The binder covers a largely hydrophobic surface, formed by helix, strand and loop residues with a few polar groups among them, on an acyl-CoA thioesterase from Cyanophyceae. It is a nanobody of 119 residues. All structures and binding effects here are computed rather than measured, and may be mistaken.

The target sequence: MTHPFQVSLSIQVKTYDTDYAGVVSNLVYLRWLEDLRLALLDAYFPLQGQLAQGYTPVLRRTEIDYRRPVRLFDPVIGRMWLPKISHMKWYISAEFEVEGSLVATAEQVGAFLDLNTWKPIPVPPDFARGFSSLKSE

The starting nanobody: QVQLQESGGGLVQAGGSLRLSCAASGSGLFLVNAGWYRQAPGKLRELVAAIKYNGKTNYADSVKGRFTISRDNAKNTVYLQMNSLKAEDTAVYYCNARAIASLLPGAYWGQGTQVTVSS

Computed backbone of the complex, before any changes:
């Protein structure tokens, strides 16, 4: 079963992502989540088109559950999707795996912002239609 | 880690011109709304000029017709062209901007640049 707006990335752990013990820093997961969000936008709802219409998604909250340490040379796979939207908010879920084992999970919540008024707007209709179409498949 | 860097201030004769620049830096950054404020010693900070994402501008009455705000979105830079400068324009000028970096909205101030207009 395919989740709405699902993307997947193979993530290369860099030497500068790890601490002195070779363990990935907790803050590095935020950059991996950003990479996944950009891939999602590029595939399903291009950011440049949104900016041209005068709005953008913005992030409000991140929650990360660190289940197992990740080390240099671990083959990390990240996946991200939207489990739901509401009138005003978008919700994403992410999973990080190493060799089939879940090493971290994340949830993020945000909204869309009007760039001229600097105020939240409802989830744009085009985005909501895209979500509904992918969910029905 | 958005930073605003002002430049272009200095000493100028009355009737002269200066162009202030405010360059924003940061990862994945774009400017949304921006403006220039000024504060003379012993006075309240006041708005001088503002520009919105769509290019709409607003000016203080005291500078209309003499100052022009503009933006270059490709360079994440806002400008204030100041013409026909007067002694009462002497102040520290501050850039203020709302920007988005990696989908995180924020509001930022520069450190200020001194403009001194001599008679």
């Amino acid at each position: 079963m395919t989740h709405p707006f699902q993307v997947s990335l193979s993530i290369q752990v860099k030497t500068y992502d790890t601490d002195y013990a070779g363990v990935v820093s907790n803050l590095v997961y935020l950059r991996w989540l950003e990479d996944l969000r950009l891939a999602l936008l590029d595939a399903y709802f291009p950011l440049q088109g949104q900016l041209a219409q005068g709005y953008t998604p913005v992030l409000r909250r991140t929650e990360i559950d660190y289940r197992r340490p990740v080390r240099l040379f671990d083959p990390v796979i990240g996946r991200m999707w939207l489990p739901k939207i509401s009138h005003m908010k978008w919700y994403i879920s992410a999973e990080f795996e190493v060799e089939g084992s879940l090493v971290a999970t994340a949830e993020q919540v945000g909204a869309f912002l009007d760039l001229n008024t600097w105020k939240p707007i409802p989830v744009p209709p085009d985005f909501a239609r895209g979500f509904s179409s992918l969910k029905s498949e | 880690q958005v930073q605003l860097q002002e430049s272009g201030g200095g000493l100028v004769q009355a009737g002269g011109s200066l162009r202030l620049s405010c360059a924003a830096s940061g990862s994945g950054l774009f400017l949304v709304n921006a403006g220039w404020y000024r504060q003379a010693p012993g006075k309240l900070r006041e708005l001088v000029a503002a520009i919105k994402y769509n290019g709409k501008t607003n000016y203080a009455d005291s500078v209309k017709g003499r100052f022009t705000i503009s933006r270059d979105n490709a360079k994440n830079t806002v400008y204030l062209q100041m013409n026909s400068l007067k002694a009462e324009d002497t102040a520290v000028y501050y850039c203020n901007a709302r920007a988005i970096a990696s989908l995180l909205p924020g509001a930022y101030w520069g450190q200020g640049t001194q403009v001194t207009v001599s008679s």

Numbering runs sequentially along each chain rather than by an antibody scheme. Every swap is in the binder and is judged against the parent sequence, the best design so far.

The first round pairs K52L in CDR2, where lysine grazes target N116, with L104I in CDR3, where leucine rests on target L59. Would you call the pair a gain or a loss for predicted binding? Seemingly neither; a wash. L52 stays marginal and I104 only brushes L59, suggesting that neither original side chain bears much load. The parent sequence stands.

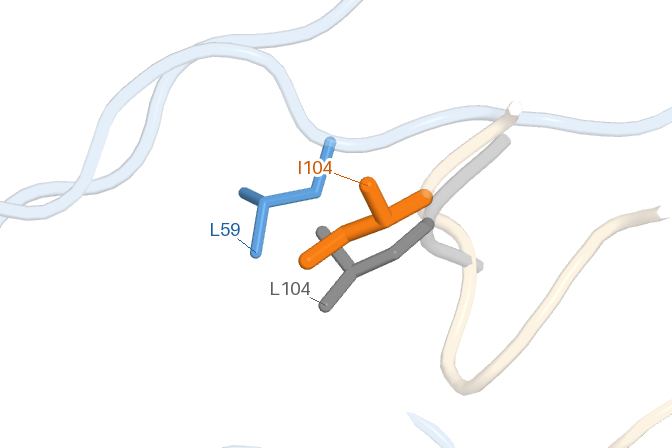
L104I beside target L59, with the old side chain gray, the new one orange and target residues blue. Each close-up shows one of several predicted models, with close polar atoms joined by dashes; the discussion ignores those that don't recur across predictions.

Binder N54 in CDR2 lies against target N116 and makes a backbone hydrogen bond to it. Is N54S an upgrade? No, more of a predicted sidegrade, and it is not kept. Serine retains the backbone bond and trades the packing for another hydrogen bond, while binder S102 settles against target E34. Either small polar residue appears to serve.

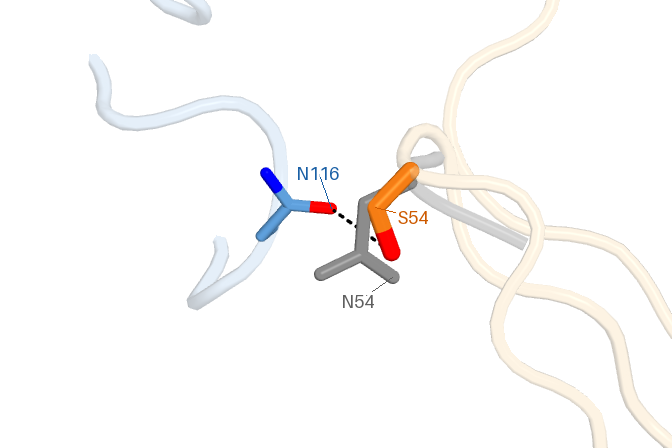
N54S beside target N116.

Binder S102 in CDR3 hydrogen-bonds to E34 on a target helix. Should S102R go into affinity maturation? Optional; predicted binding seems unaffected, so serine stays. Arginine forms a salt bridge with E34 but also approaches the like-charged target R31, and binder F30 loses touch with target T56. These effects may cancel.

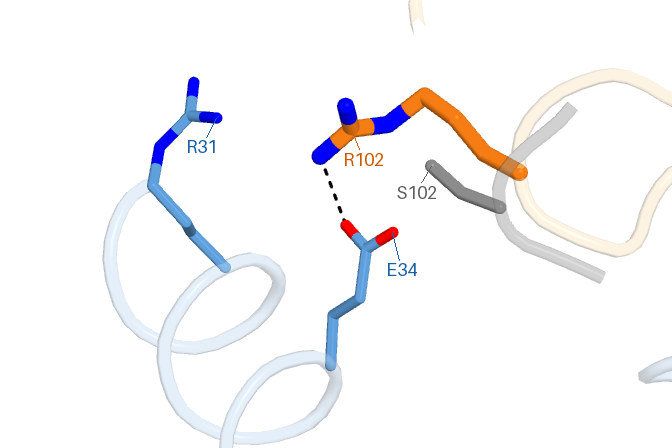
S102R with target R31 and E34.

The next round combines Y53N in CDR2, where tyrosine leans on target L115, with G106S in CDR3, where glycine skims target W118. What do you predict for target engagement? Probably much weaker engagement, and both swaps are dropped. The variant has no reliably modelled binding position. Losing the ring could strip away hydrophobic contact, or replacing glycine could strain the loop; the two cannot be separated here.

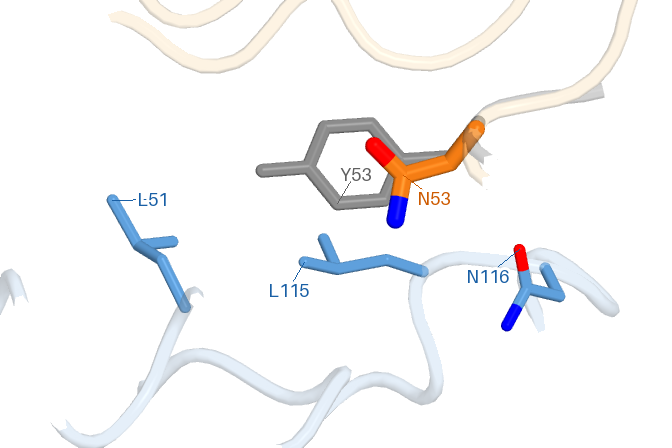
Y53N with target L51, L115 and N116.

Binder I100 in CDR3 sits against target W118. Is I100Y, in your view, a gain or a loss? Seemingly a large loss in predicted binding, so isoleucine remains. The model cannot place this variant with confidence. A plausible reading is that the space beside W118 takes a compact aliphatic group but not a long aromatic one.

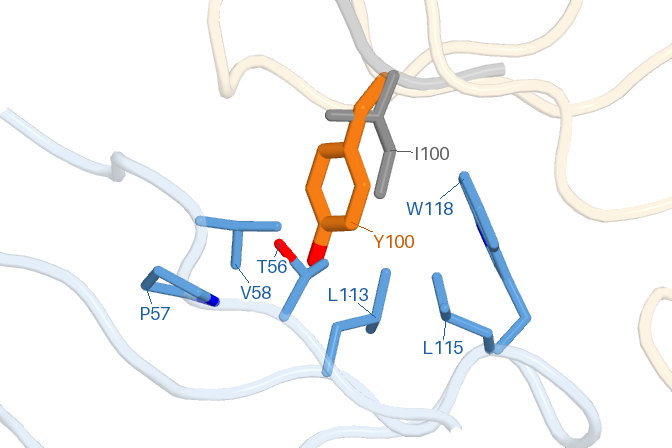
I100Y, laid onto the parent's pose, with target T56, P57, V58, L113, L115 and W118.

Binder V32 in CDR1 contacts target L115 and W118. Is V32A an upgrade? Yes, a predicted upgrade, and it enters the parent sequence. Alanine still reaches both residues. Binder N33 now hydrogen-bonds to the backbone of target N116, binder Y53 gains a backbone hydrogen bond to that same residue, and binder S102 lies against target E34. Trimming the side chain may let the neighboring loops seat more closely.

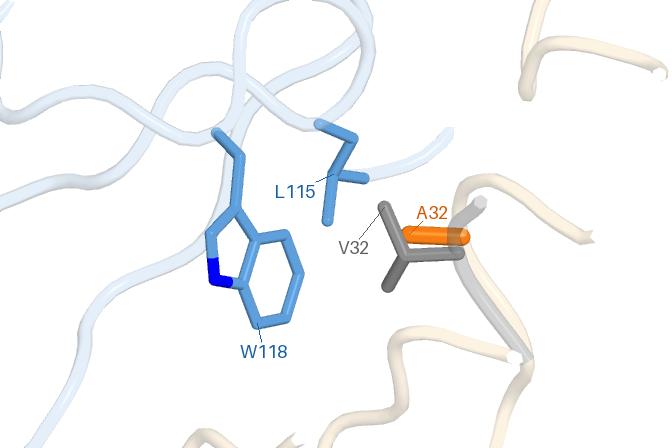
V32A with target L115 and W118.

In this parent, binder Y53 touches target G54 and L115, hydrogen-bonds to the backbone of target L51 and has its backbone bond to N116. Should Y53F be carried forward? Optional; binding is expected to be unaffected, and the parent stands. Phenylalanine replaces the hydrogen bond to L51 with nonpolar contact and keeps the rest, although binder S102 no longer nestles against target E34. The hydroxyl looks dispensable.

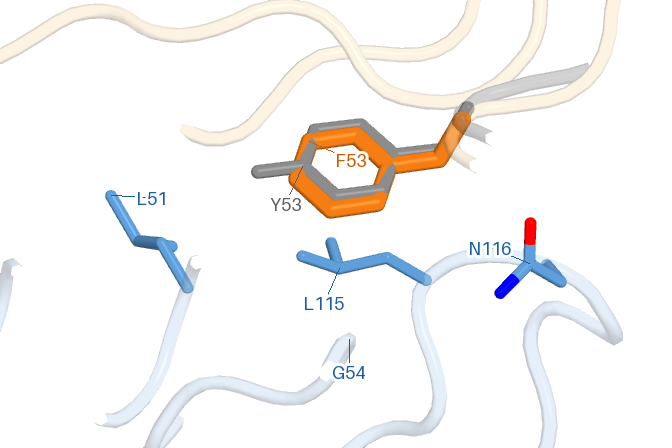
Y53F with target L51, G54, L115 and N116.

Now Y53F comes with I100V. The tyrosine has the contacts just described, and the isoleucine meets target T56 and W118. What is the predicted consequence for engagement? Probably stronger engagement, and both swaps join the parent sequence. F53 covers target L51, G54 and L115 without the backbone bond to N116, while V100 keeps only W118. Since Y53F alone is neutral, the valine probably matters, by itself or together with the phenylalanine. The contacts do not explain the gain, though relief of crowding would fit the tyrosine result at position 100.

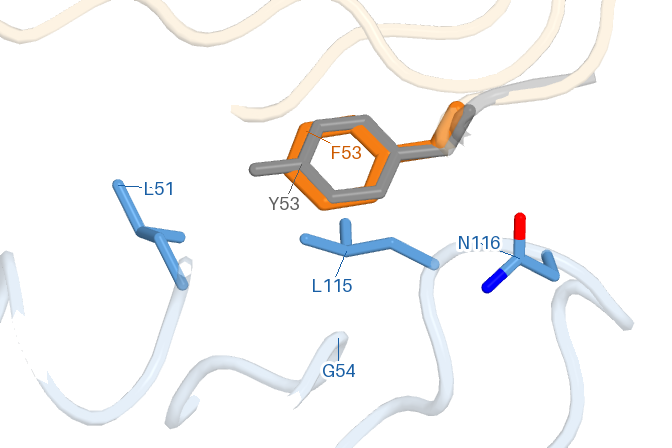
Y53F, made alongside I100V, with target L51, G54, L115 and N116.

Binder S27 in CDR1 makes only glancing contact with target E34. Would you expect a gain or a loss from S27W? Seemingly a heavy loss in modelled binding, and the swap is discarded. No dependable bound arrangement emerges. The bulky indole may crowd the edge of the interface or reshape CDR1, but so faint an original contact offers little evidence.

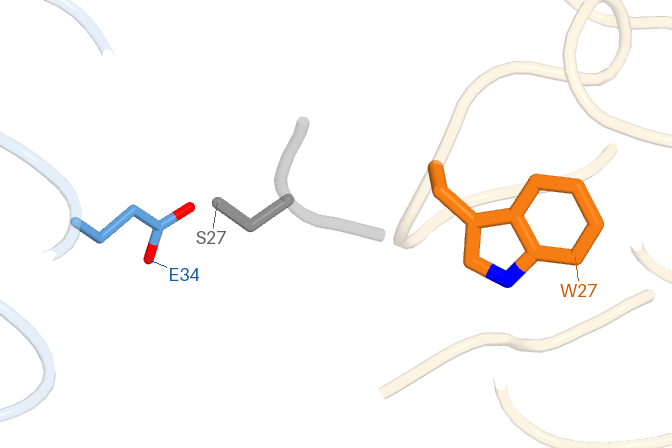
S27W, laid onto the parent's pose, with target E34.

Binder F53 spans target L51, G54 and L115, and binder S102 touches and hydrogen-bonds to target E34. Is F53L together with S102D an upgrade? No, a steep predicted downgrade, and neither is kept. L53 reaches only L115. D102 forms a salt bridge with target R37 but presses a negative charge against E34. Reduced hydrophobic coverage, charge repulsion or both could be responsible.

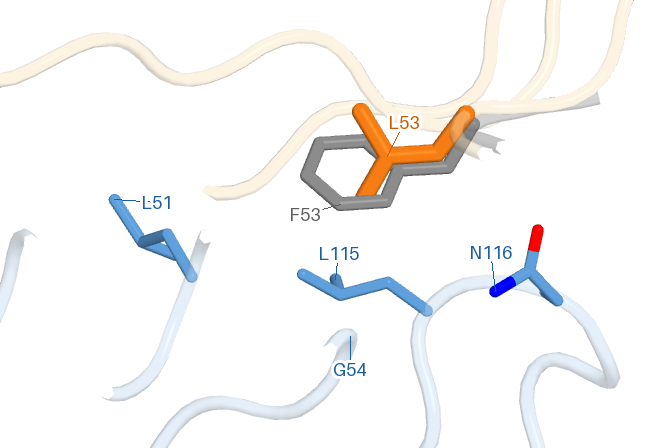
F53L with target L51, G54, L115 and N116.

With binder S102 still bonded to target E34, should S102G go forward? Optional; computed binding seems unaffected, and serine is retained. Glycine makes only faint contact with target E34 and R37, which suggests that the serine's hydrogen bond is worth little. Such bonds often just replace those made with water.

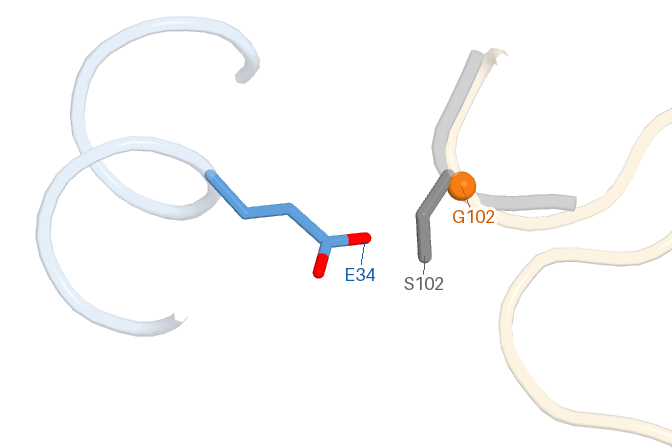
S102G beside target E34.

This round tests L104I alone, at the leucine that rests on target L59. What would you predict for engagement? Probably no change, so the parent sequence stays. Isoleucine has no persistent contact with the target, and the lack of a penalty agrees with the first round: this side chain seems peripheral.

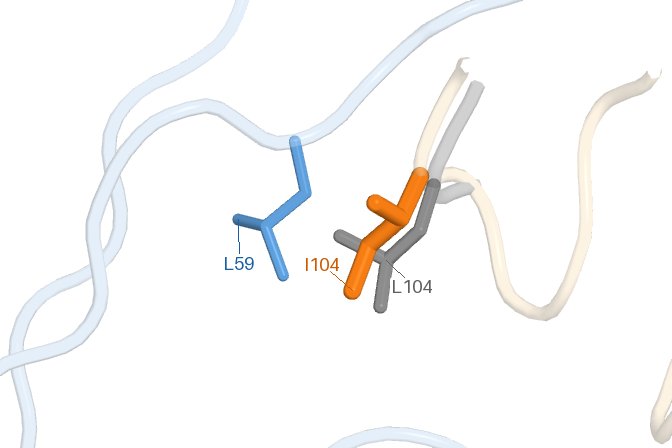
L104I beside target L59.

Binder L103 in CDR3 lies on target R37, P57 and V58, and shares a backbone-to-backbone hydrogen bond with target L59. Is L103F a gain or a loss, would you say? Seemingly a gain in predicted binding, and it joins the parent sequence. Phenylalanine gives up V58 but keeps R37, P57 and the backbone bond, and adds E34, L38 and L41 on the target helix. The larger ring likely fills a hydrophobic recess between helix and strand that leucine leaves partly empty.

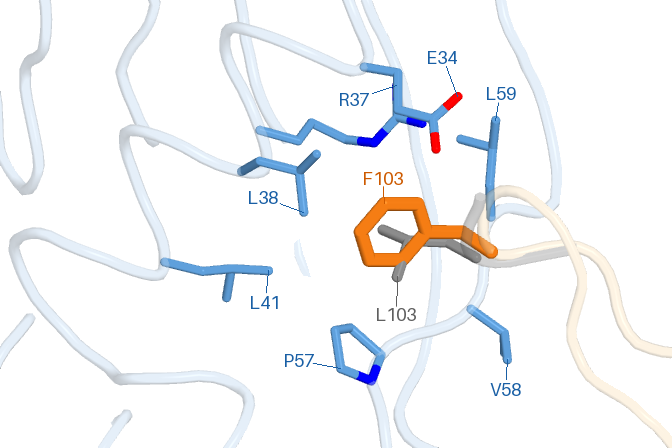
L103F with target E34, R37, L38, L41, P57, V58 and L59.

Binder N33 in CDR1 hydrogen-bonds to the backbone of target N116. Is N33L an upgrade? No, the prediction is more of a sidegrade, and asparagine stays. Leucine cannot make that bond but rests against N116 instead, apparently an even exchange.

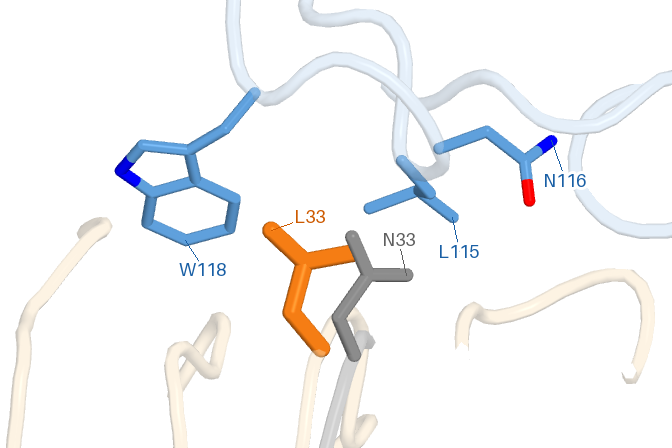
N33L with target L115, N116 and W118.

Binder A99 in CDR3 just brushes target W118. Should A99Y go into affinity maturation? No; it seems to undermine predicted binding severely, and it is left out. Tyrosine finds no lasting contact with the target. Its bulk may disturb the shape of CDR3, though the contacts do not establish a cause.

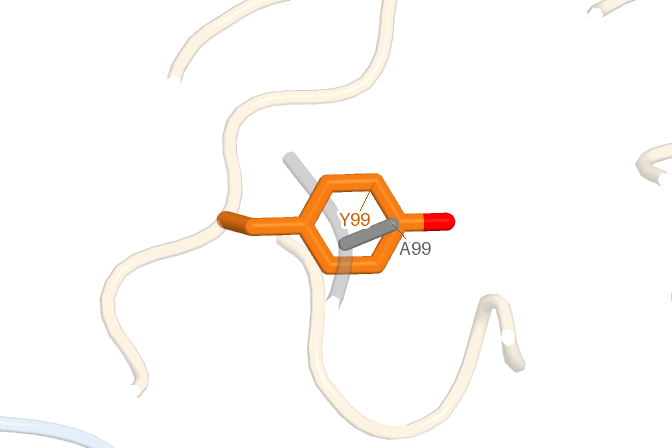
A99Y, with the parent laid onto the variant's pose and no target residue close enough to draw.

The best design overall carries V32A, Y53F, I100V and L103F. It is predicted to bind far better than the starting nanobody, with a confidently modelled interface.

Its sequence: QVQLQESGGGLVQAGGSLRLSCAASGSGLFLANAGWYRQAPGKLRELVAAIKFNGKTNYADSVKGRFTISRDNAKNTVYLQMNSLKAEDTAVYYCNARAVASFLPGAYWGQGTQVTVSS

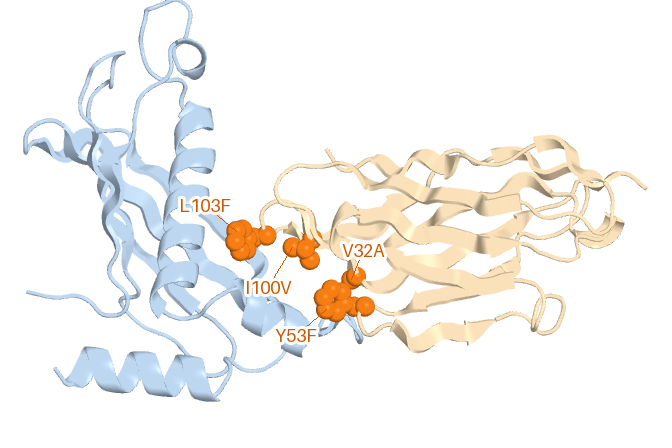
The final complex, with the target pale blue, the binder pale orange and the side chains that differ from the start as orange spheres.

The predictions favor hydrophobic side chains matched in size to each part of this target. Binder position 103 does best with phenylalanine against the target helix, its backbone bonded to target L59. Around target L115 and W118, small residues are preferred: alanine at binder 32 and probably valine at 100, with binder R98 and P105 also touching W118. An aromatic ring at binder 53 covers target L51, G54 and L115, although its nonaromatic replacements are tested only alongside other swaps.

Binder N33 and N54 supply hydrogen bonds to target N116, but both positions accept a substitute, as do 102 and 104, and a salt bridge to target E34 brings no predicted benefit. The predictions argue against bulky aromatics at binder 27, 99 and 100 and, less certainly, against an acid at 102 or the loss of glycine at 106.